Tuning a minibinder against bacterial translation initiation factor IF-3

The target is translation initiation factor IF-3: MAKGFKTKEAEVRINQRIKAREVRLISEAGEQLGVVPIREALTMSEEKGVDLVEIAPNANPPVCRLMDYGKYKYELKKQANAKRQKTQTIKELKFRPNIGDHDLDVKIGRIREFLEDDNKTKIRIFFRGREIVHPELGRVLANRIIERVADIGGIDMPPKLEGKNLIMVISPKKSAQAGRENAKTEG

The starting binder is: SFAAAADEIYVQMVLVIWAYLDELIRIGNEYGGDESEDRREEAAEQKFERQMAELARQFAREIRKAAQ

Predicted starting complex, target first:
Amino acid sequence: MAKGFKTKEAEVRINQRIKAREVRLISEAGEQLGVVPIREALTMSEEKGVDLVEIAPNANPPVCRLMDYGKYKYELKKQANAKRQKTQTIKELKFRPNIGDHDLDVKIGRIREFLEDDNKTKIRIFFRGREIVHPELGRVLANRIIERVADIGGIDMPPKLEGKNLIMVISPKKSAQAGRENAKTEG
Amino acid sequence: SFAAAADEIYVQMVLVIWAYLDELIRIGNEYGGDESEDRREEAAEQKFERQMAELARQFAREIRKAAQ
């Protein structure tokens, strides 16, 4: 099991890398098959077309499981990526269409902080009273915000007028694009 | 002996951890991130926590037996 070390992660031993002479063997479904010699366990893994995986190296004897380890690692990575996206939160900031330049600068800084922390940012431009007669002022502001954060954010939901609110959502341009260390080959 | 009992409890903890990970993978593959997935993941986590707590209690009992 990975322990979240910075650079060192113990590799799980599989197949011929297992050093024990005897192992407690677990079927893929989790049934305990008993303590067997390593050679017999390897024969069973070959017969079933799976790997022999040392899941508890510190047990005596070590515990090994019959399983397709490559598929398991793939599924685990796929789940971790999906959970990361699911745990992203949406931070919300409210604006008035007539916001002053100083206050806008401050709120742009907040948007940048949220995006750098890998959060989606919901922008709500709230019209009050007669302001709704001129929704274009909100769209001008929205475009300015988009331009000011374009280097680290992209439009997830374009500006849309909902009642007295112009709402848009900006998503982080994953570290995969700008300034990223582990950029996906998105370019 | 205590050493044998402790080893068995360790093995059971490892098996519970791997079964939980298997269940999470299965849930993620079947439900694709909707509300049903969240409820099923919570249920799996609760079951995992109960099983680990039970094993911790078994370990405590083995410690007490060894101290007699």

Every structure and binding outcome here is a computer prediction, not a measurement.

The first variant combines p.Tyr10Ile, p.Leu24Asn and p.Glu41Gln. In the binder, Tyr10 rests on the target's Ala56–Ala59 stretch, Leu24 grazes its Gln79, and Glu41 forms a salt bridge with its Lys83. With these swaps applied, predicted binding is reduced. Ile10 finds no steady partner, Gln41 gives up the bridge, and the binder shifts, losing its links to the target's Arg24, Asn60 and Val63. Losing the ring or the charge could be responsible. The start remains the parent sequence, the best so far and the base for the next variant.

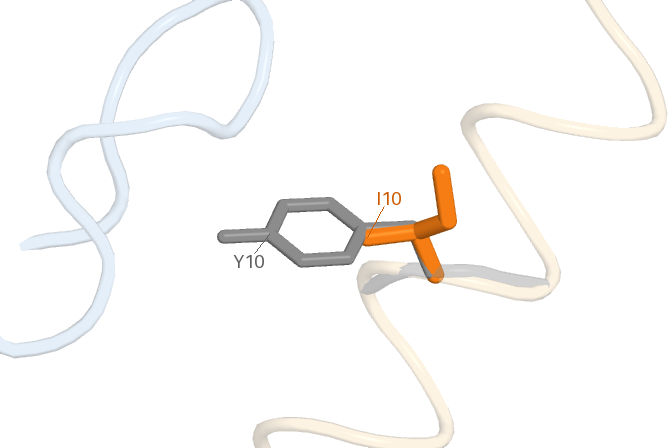
p.Tyr10Ile, with the old binder laid onto the new pose, shows the old side chain in gray and the new in orange, with no target residue (blue in these close-ups) near enough to draw. Each close-up shows one of several predicted models, with close polar atoms joined by dashes; the description keeps to bonds found in a majority of the models.

Next come p.Glu8Val, p.Leu15Ala and p.Ile17Leu. The binder's Glu8 pairs with the target's Arg24 and Leu15 leans on its Ile26, while Ile17 has no regular partner. The complex is predicted to be far less stable, and the model cannot place the binder reliably. Removing a salt bridge and a hydrophobic contact together may be too much.

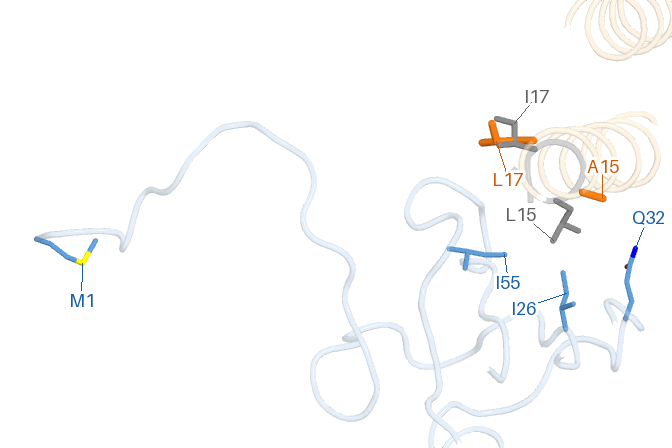
p.Leu15Ala and p.Ile17Leu are shown with the target's Ile26, Gln32 and Ile55.

The swaps p.Val14Tyr and p.Glu37Asp replace a valine nestled against the target's Ile55 and Ala56 and a glutamate that brushes its Lys86. Introducing them sharply decreases predicted affinity. No trustworthy pose emerges. The bulky tyrosine is the likelier cause, since aspartate keeps the charge at a peripheral position.

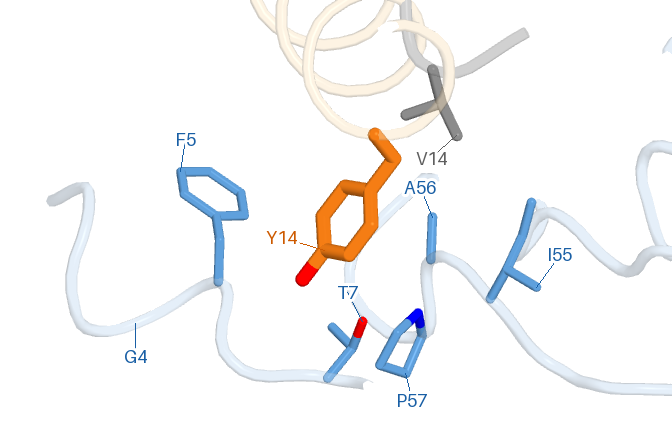
p.Val14Tyr is shown with the target's Ile55, Ala56 and Pro57.

A single swap, p.Trp18Tyr, changes a first-helix ring lying against the target's Ile55, Met67 and Tyr72. It is expected to make the binder more potent. Tyr18 keeps Ile55 and Tyr72 but lets go of Met67, and the binder's Leu21 now meets the target's Leu76. A smaller ring may let the helix settle more comfortably. This becomes the parent sequence.

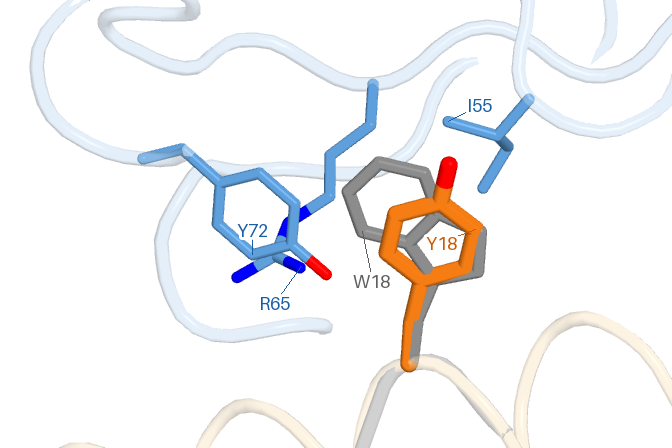
p.Trp18Tyr, with the old binder laid onto the new pose, is shown with the target's Ile55, Arg65 and Tyr72.

The next variant carries p.Tyr10Ala, p.Gln12Asn and p.Asp38Glu. The old residues respectively cover the target's Ala56–Ala59 stretch, skim its Gln32 and pair with its Lys86. Modelled binding is greatly reduced. Neither Ala10 nor Glu38 holds a contact, and the binder moves, pulling its Asp7 off the target's Ala59 and Asn60. A methyl group probably cannot replace a ring's broad surface, though the lost salt bridge may also matter.

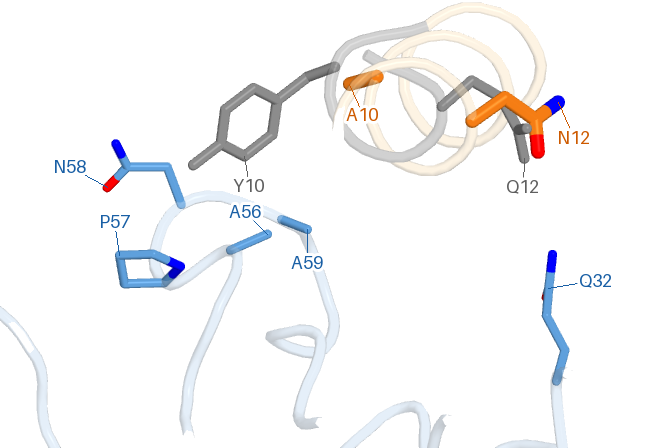
p.Tyr10Ala and p.Gln12Asn are shown with the target's Gln32, Ala56, Asn58 and Ala59.

Another combines p.Tyr10Asp, p.Val11Ile and p.Asp38Glu. Alongside the same tyrosine and aspartate, it alters a valine tucked against the target's Arg24 and Val63. The predicted complex is much less stable, with no dependable pose. A charge facing the alanines or crowding at position 11 could each explain it.

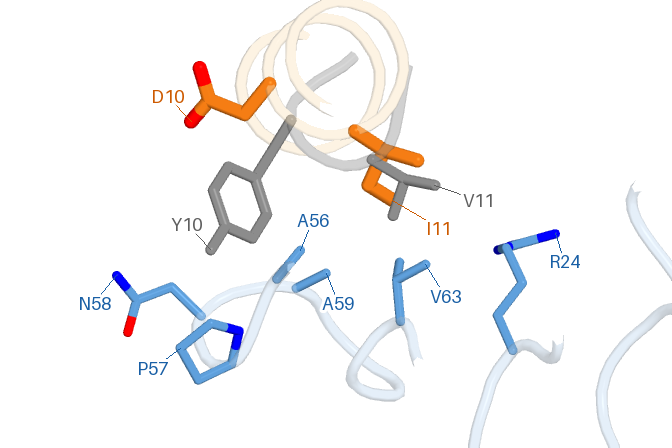
p.Val11Ile and p.Tyr10Asp are shown with the target's Arg24, Ala56, Ala59 and Val63.

In p.Leu24Phe with p.Arg57Glu, the old leucine only grazes the target's Gln79, and the arginine, on the binder's second helix, has no lasting target contact. The pair increases predicted affinity. Phe24 spreads across the target's helix at Leu76, Gln79, Ala80 and Lys83, while the binder's Leu21 trades Leu76 for the target's Tyr72. Glu57 stays out of the interface, so the newly covered surface is the likelier explanation, although neither swap is tested alone. Both enter the parent sequence.

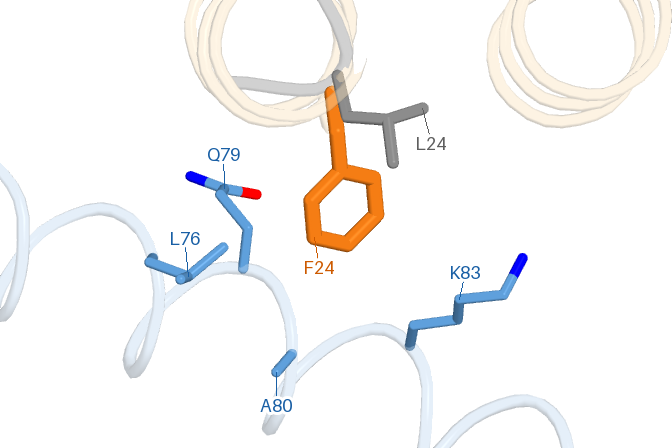
p.Leu24Phe is shown with the target's Leu76, Gln79, Ala80 and Lys83.

Then p.Tyr18Phe, p.Phe24Ala and p.Asp38Gly alter the ring on the target's Ile55 and Tyr72, the ring on its Leu76–Lys83 patch, and a partner of its Lys86. The binder is expected to be less potent. Phe18 keeps the same neighbors, and the binder's Glu41 picks up Lys86 as Gly38 drops it, but Ala24 hardly reaches the target. The uncovered patch seems the main cost, and glycine may also loosen the second helix.

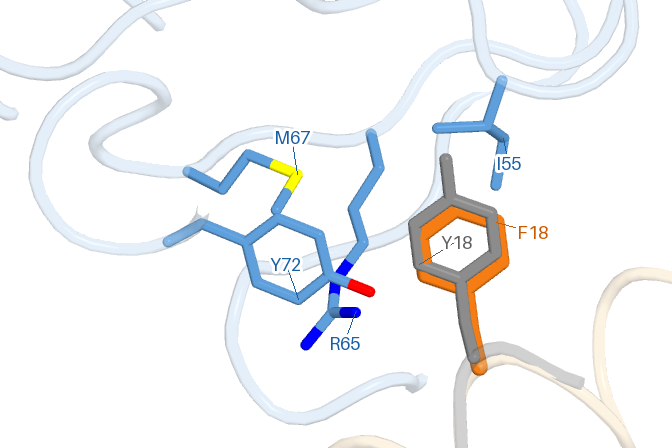
p.Tyr18Phe is shown with the target's Ile55, Arg65, Met67 and Tyr72.

The swaps p.Leu21Phe and p.Phe24Trp enlarge the side chains facing the target's Tyr72 and its Leu76–Lys83 patch. Predicted binding is roughly maintained. Phe21 adds Leu76, but Trp24 misses Lys83, and the binder's Asn29 loses a hydrogen bond to the target's Gln79. Gains and losses may cancel. The parent sequence stays as it is.

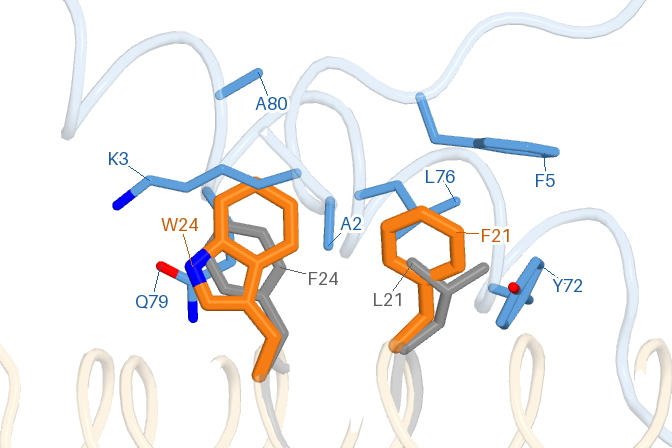
p.Phe24Trp and p.Leu21Phe, with the old binder laid onto the new pose, are shown with the target's Tyr72, Leu76, Gln79 and Ala80.

Now p.Asp7Thr joins p.Tyr10Asn. The binder's Asp7 touches the target's Ala59 and hydrogen-bonds to its Asn60 backbone, beside the stretch Tyr10 covers. The complex is computed to be far less stable. Thr7 only brushes Asn60 and Asn10 makes no steady contact, suggesting that these small polar groups leave the target's loop unsecured.

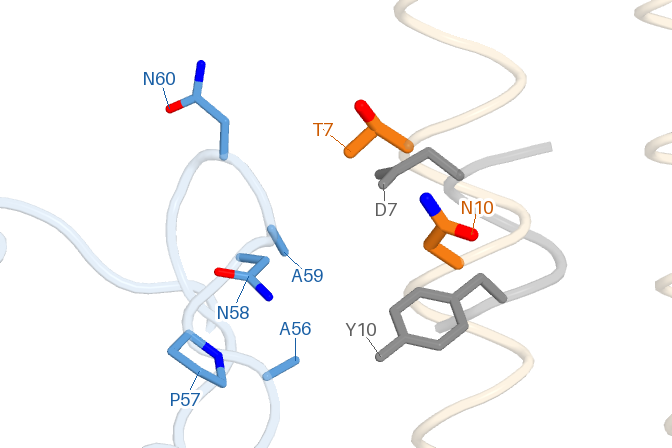
p.Asp7Thr and p.Tyr10Asn are shown with the target's Ala56, Asn58, Ala59 and Asn60.

Here p.Val14Tyr is tried alone, replacing the valine on the target's Ile55 and Ala56. It greatly decreases predicted affinity. Tyr14 touches the same residues, so the contacts do not explain the drop. The site probably suits a compact side chain, and this swap could account for the earlier result with p.Glu37Asp.

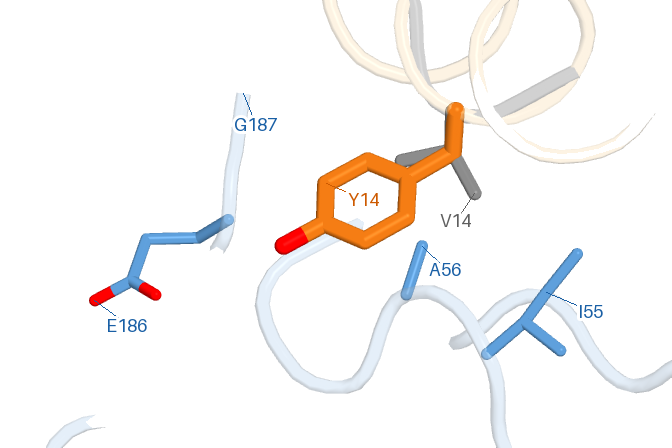
p.Val14Tyr, with the old binder laid onto the new pose, is shown with the target's Ile55 and Ala56.

The following variant has p.Leu15Val, p.Phe24Trp and p.Glu37Pro. In the parent sequence, these positions touch the target's Ile26 and Gln32, cover its Leu76–Lys83 patch, and form a salt bridge with its Lys86. The binder is expected to be much less potent. Trp24 covers the patch and adds a backbone hydrogen bond to Gln79, but Val15 scarcely reaches Ile26 and Pro37 loses the bridge. Since tryptophan was tolerated earlier, suspicion falls on the shorter valine and on proline, which disrupts helices.

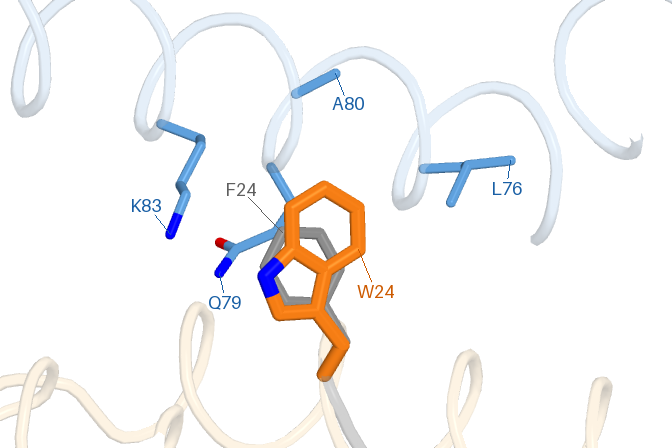
p.Phe24Trp is shown with the target's Leu76, Gln79, Ala80 and Lys83.

With p.Tyr10Leu and p.Glu41Lys, the swaps fall on the ring over the target's Ala56–Ala59 stretch and the partner of its Lys83. Modelled binding is strongly reduced. Leu10 holds nothing steadily, Lys41 hydrogen-bonds to the target's Gln79 instead, and the binder's Glu8 loses its salt bridge. Hydrophobicity alone seems insufficient at position 10, and a positive charge near Lys83 may add repulsion.

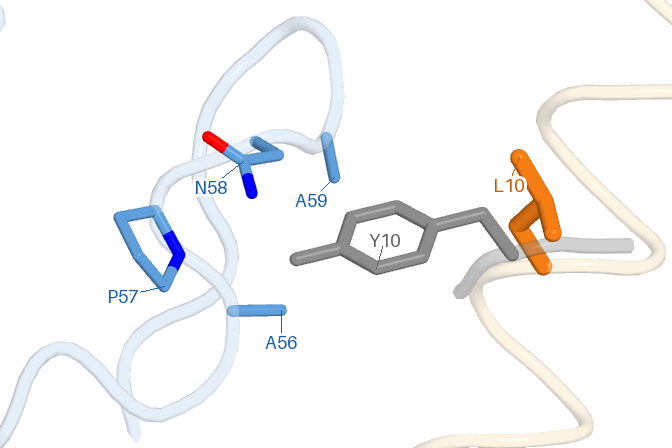
p.Tyr10Leu is shown with the target's Ala56, Pro57, Asn58 and Ala59.

The pair p.Glu8Tyr and p.Phe24Gln replaces the partner of the target's Arg24 and the ring on its Leu76–Lys83 patch. The predicted complex is less stable. Tyr8 has no consistent contact, and Gln24 merely skims Gln79 and Lys83. Both the lost charge pair and the lost nonpolar cover plausibly contribute.

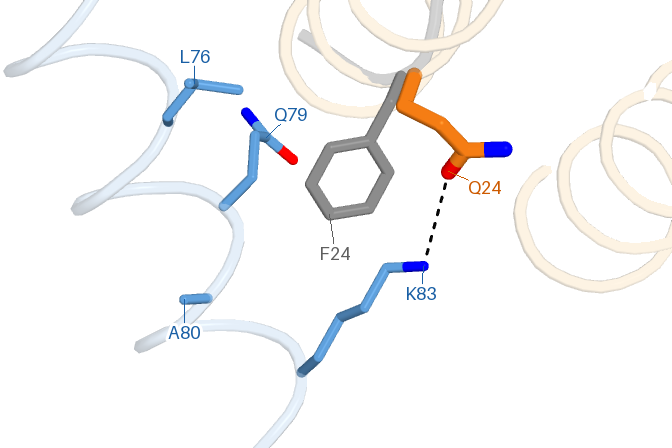
p.Phe24Gln is shown with the target's Leu76, Gln79, Ala80 and Lys83.

Next are p.Asp7Asn, p.Asp22Leu and p.Glu37Tyr. The binder's Asp7 bonds to the target's Asn60 backbone, while Asp22 and Glu37 form salt bridges with its Arg65 and Lys86. Together they increase predicted affinity. Asn7 keeps the hydrogen bond and nestles against Asn60, Leu22 settles on the target's Tyr72, and Tyr37 only brushes Lys83 and Lys86. New packing may outweigh the two bridges, since charge pairs near water often contribute little, but no swap can be credited alone. All three enter the parent sequence.

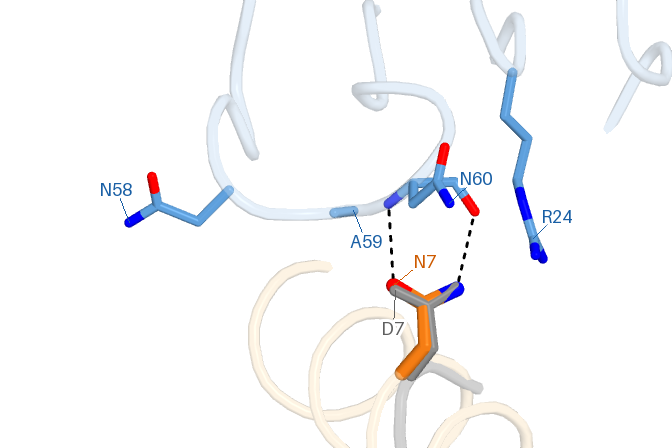
p.Asp7Asn is shown with the target's Arg24, Asn58, Ala59 and Asn60.

The swaps p.Val11Leu, p.Gly28Thr and p.Tyr37Glu change the valine on the target's Arg24 and Val63, a glycine grazing its Gln79, and the tyrosine beside its Lys83 and Lys86. The binder is expected to be far less potent, and its placement is uncertain. Glu37 was present in earlier parent sequences, so crowding at position 11 or 28 is the likelier cause.

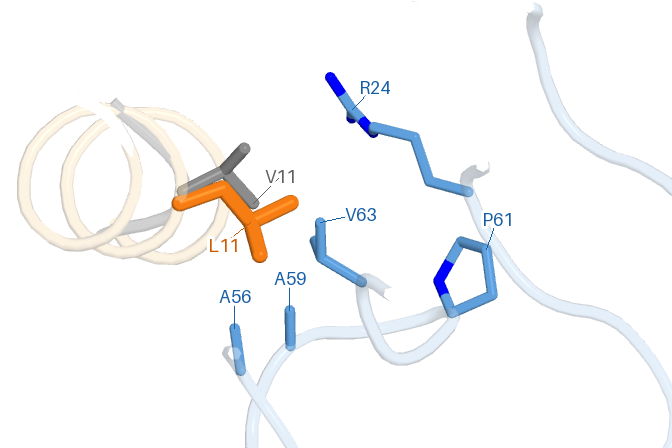
p.Val11Leu, with the variant laid onto the earlier design's pose, is shown with the target's Arg24, Ala56, Ala59 and Val63.

The best design carries p.Asp7Asn, p.Trp18Tyr, p.Asp22Leu, p.Leu24Phe, p.Glu37Tyr and p.Arg57Glu. It is predicted to bind far better than the start, with a confidently modelled interface: SFAAAANEIYVQMVLVIYAYLLEFIRIGNEYGGDESYDRREEAAEQKFERQMAELAEQFAREIRKAAQ

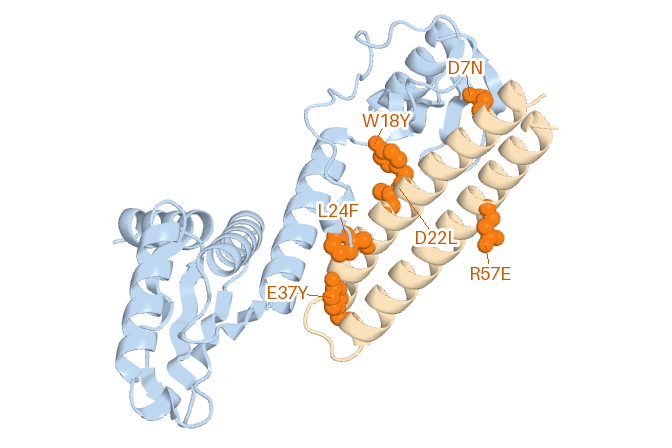
The whole final complex shows the target in pale blue, the binder in pale orange, and side chains that differ from the start as orange spheres.

The predictions favor a binder whose first helix carries most of the interface. At one end, they favor Tyr10 over the target's Ala56–Ala59 stretch, compact valines at 11 and 14 against its Val63 and Ile55, and Leu15 reaching its Ile26. Further along, they prefer tyrosine to tryptophan at 18, an aromatic ring at 24 on the target's Leu76–Lys83 patch, and nonpolar Leu22 and Ile25 against its Tyr72.

The favored polar contacts run from the binder's Asn7 to the target's Asn60 backbone, Glu8 to Arg24, Asn29 to Glu75 and Gln79, and Glu41 to Lys83. Salt bridges to the target's Arg65 and Lys86 appear dispensable. The clearest thing to avoid is tyrosine at 14. On the weaker evidence of combined swaps, the predictions also disfavor removing the rings at 10 or 24, enlarging position 11, shortening position 15, and giving up the negative charges at 8 and 41.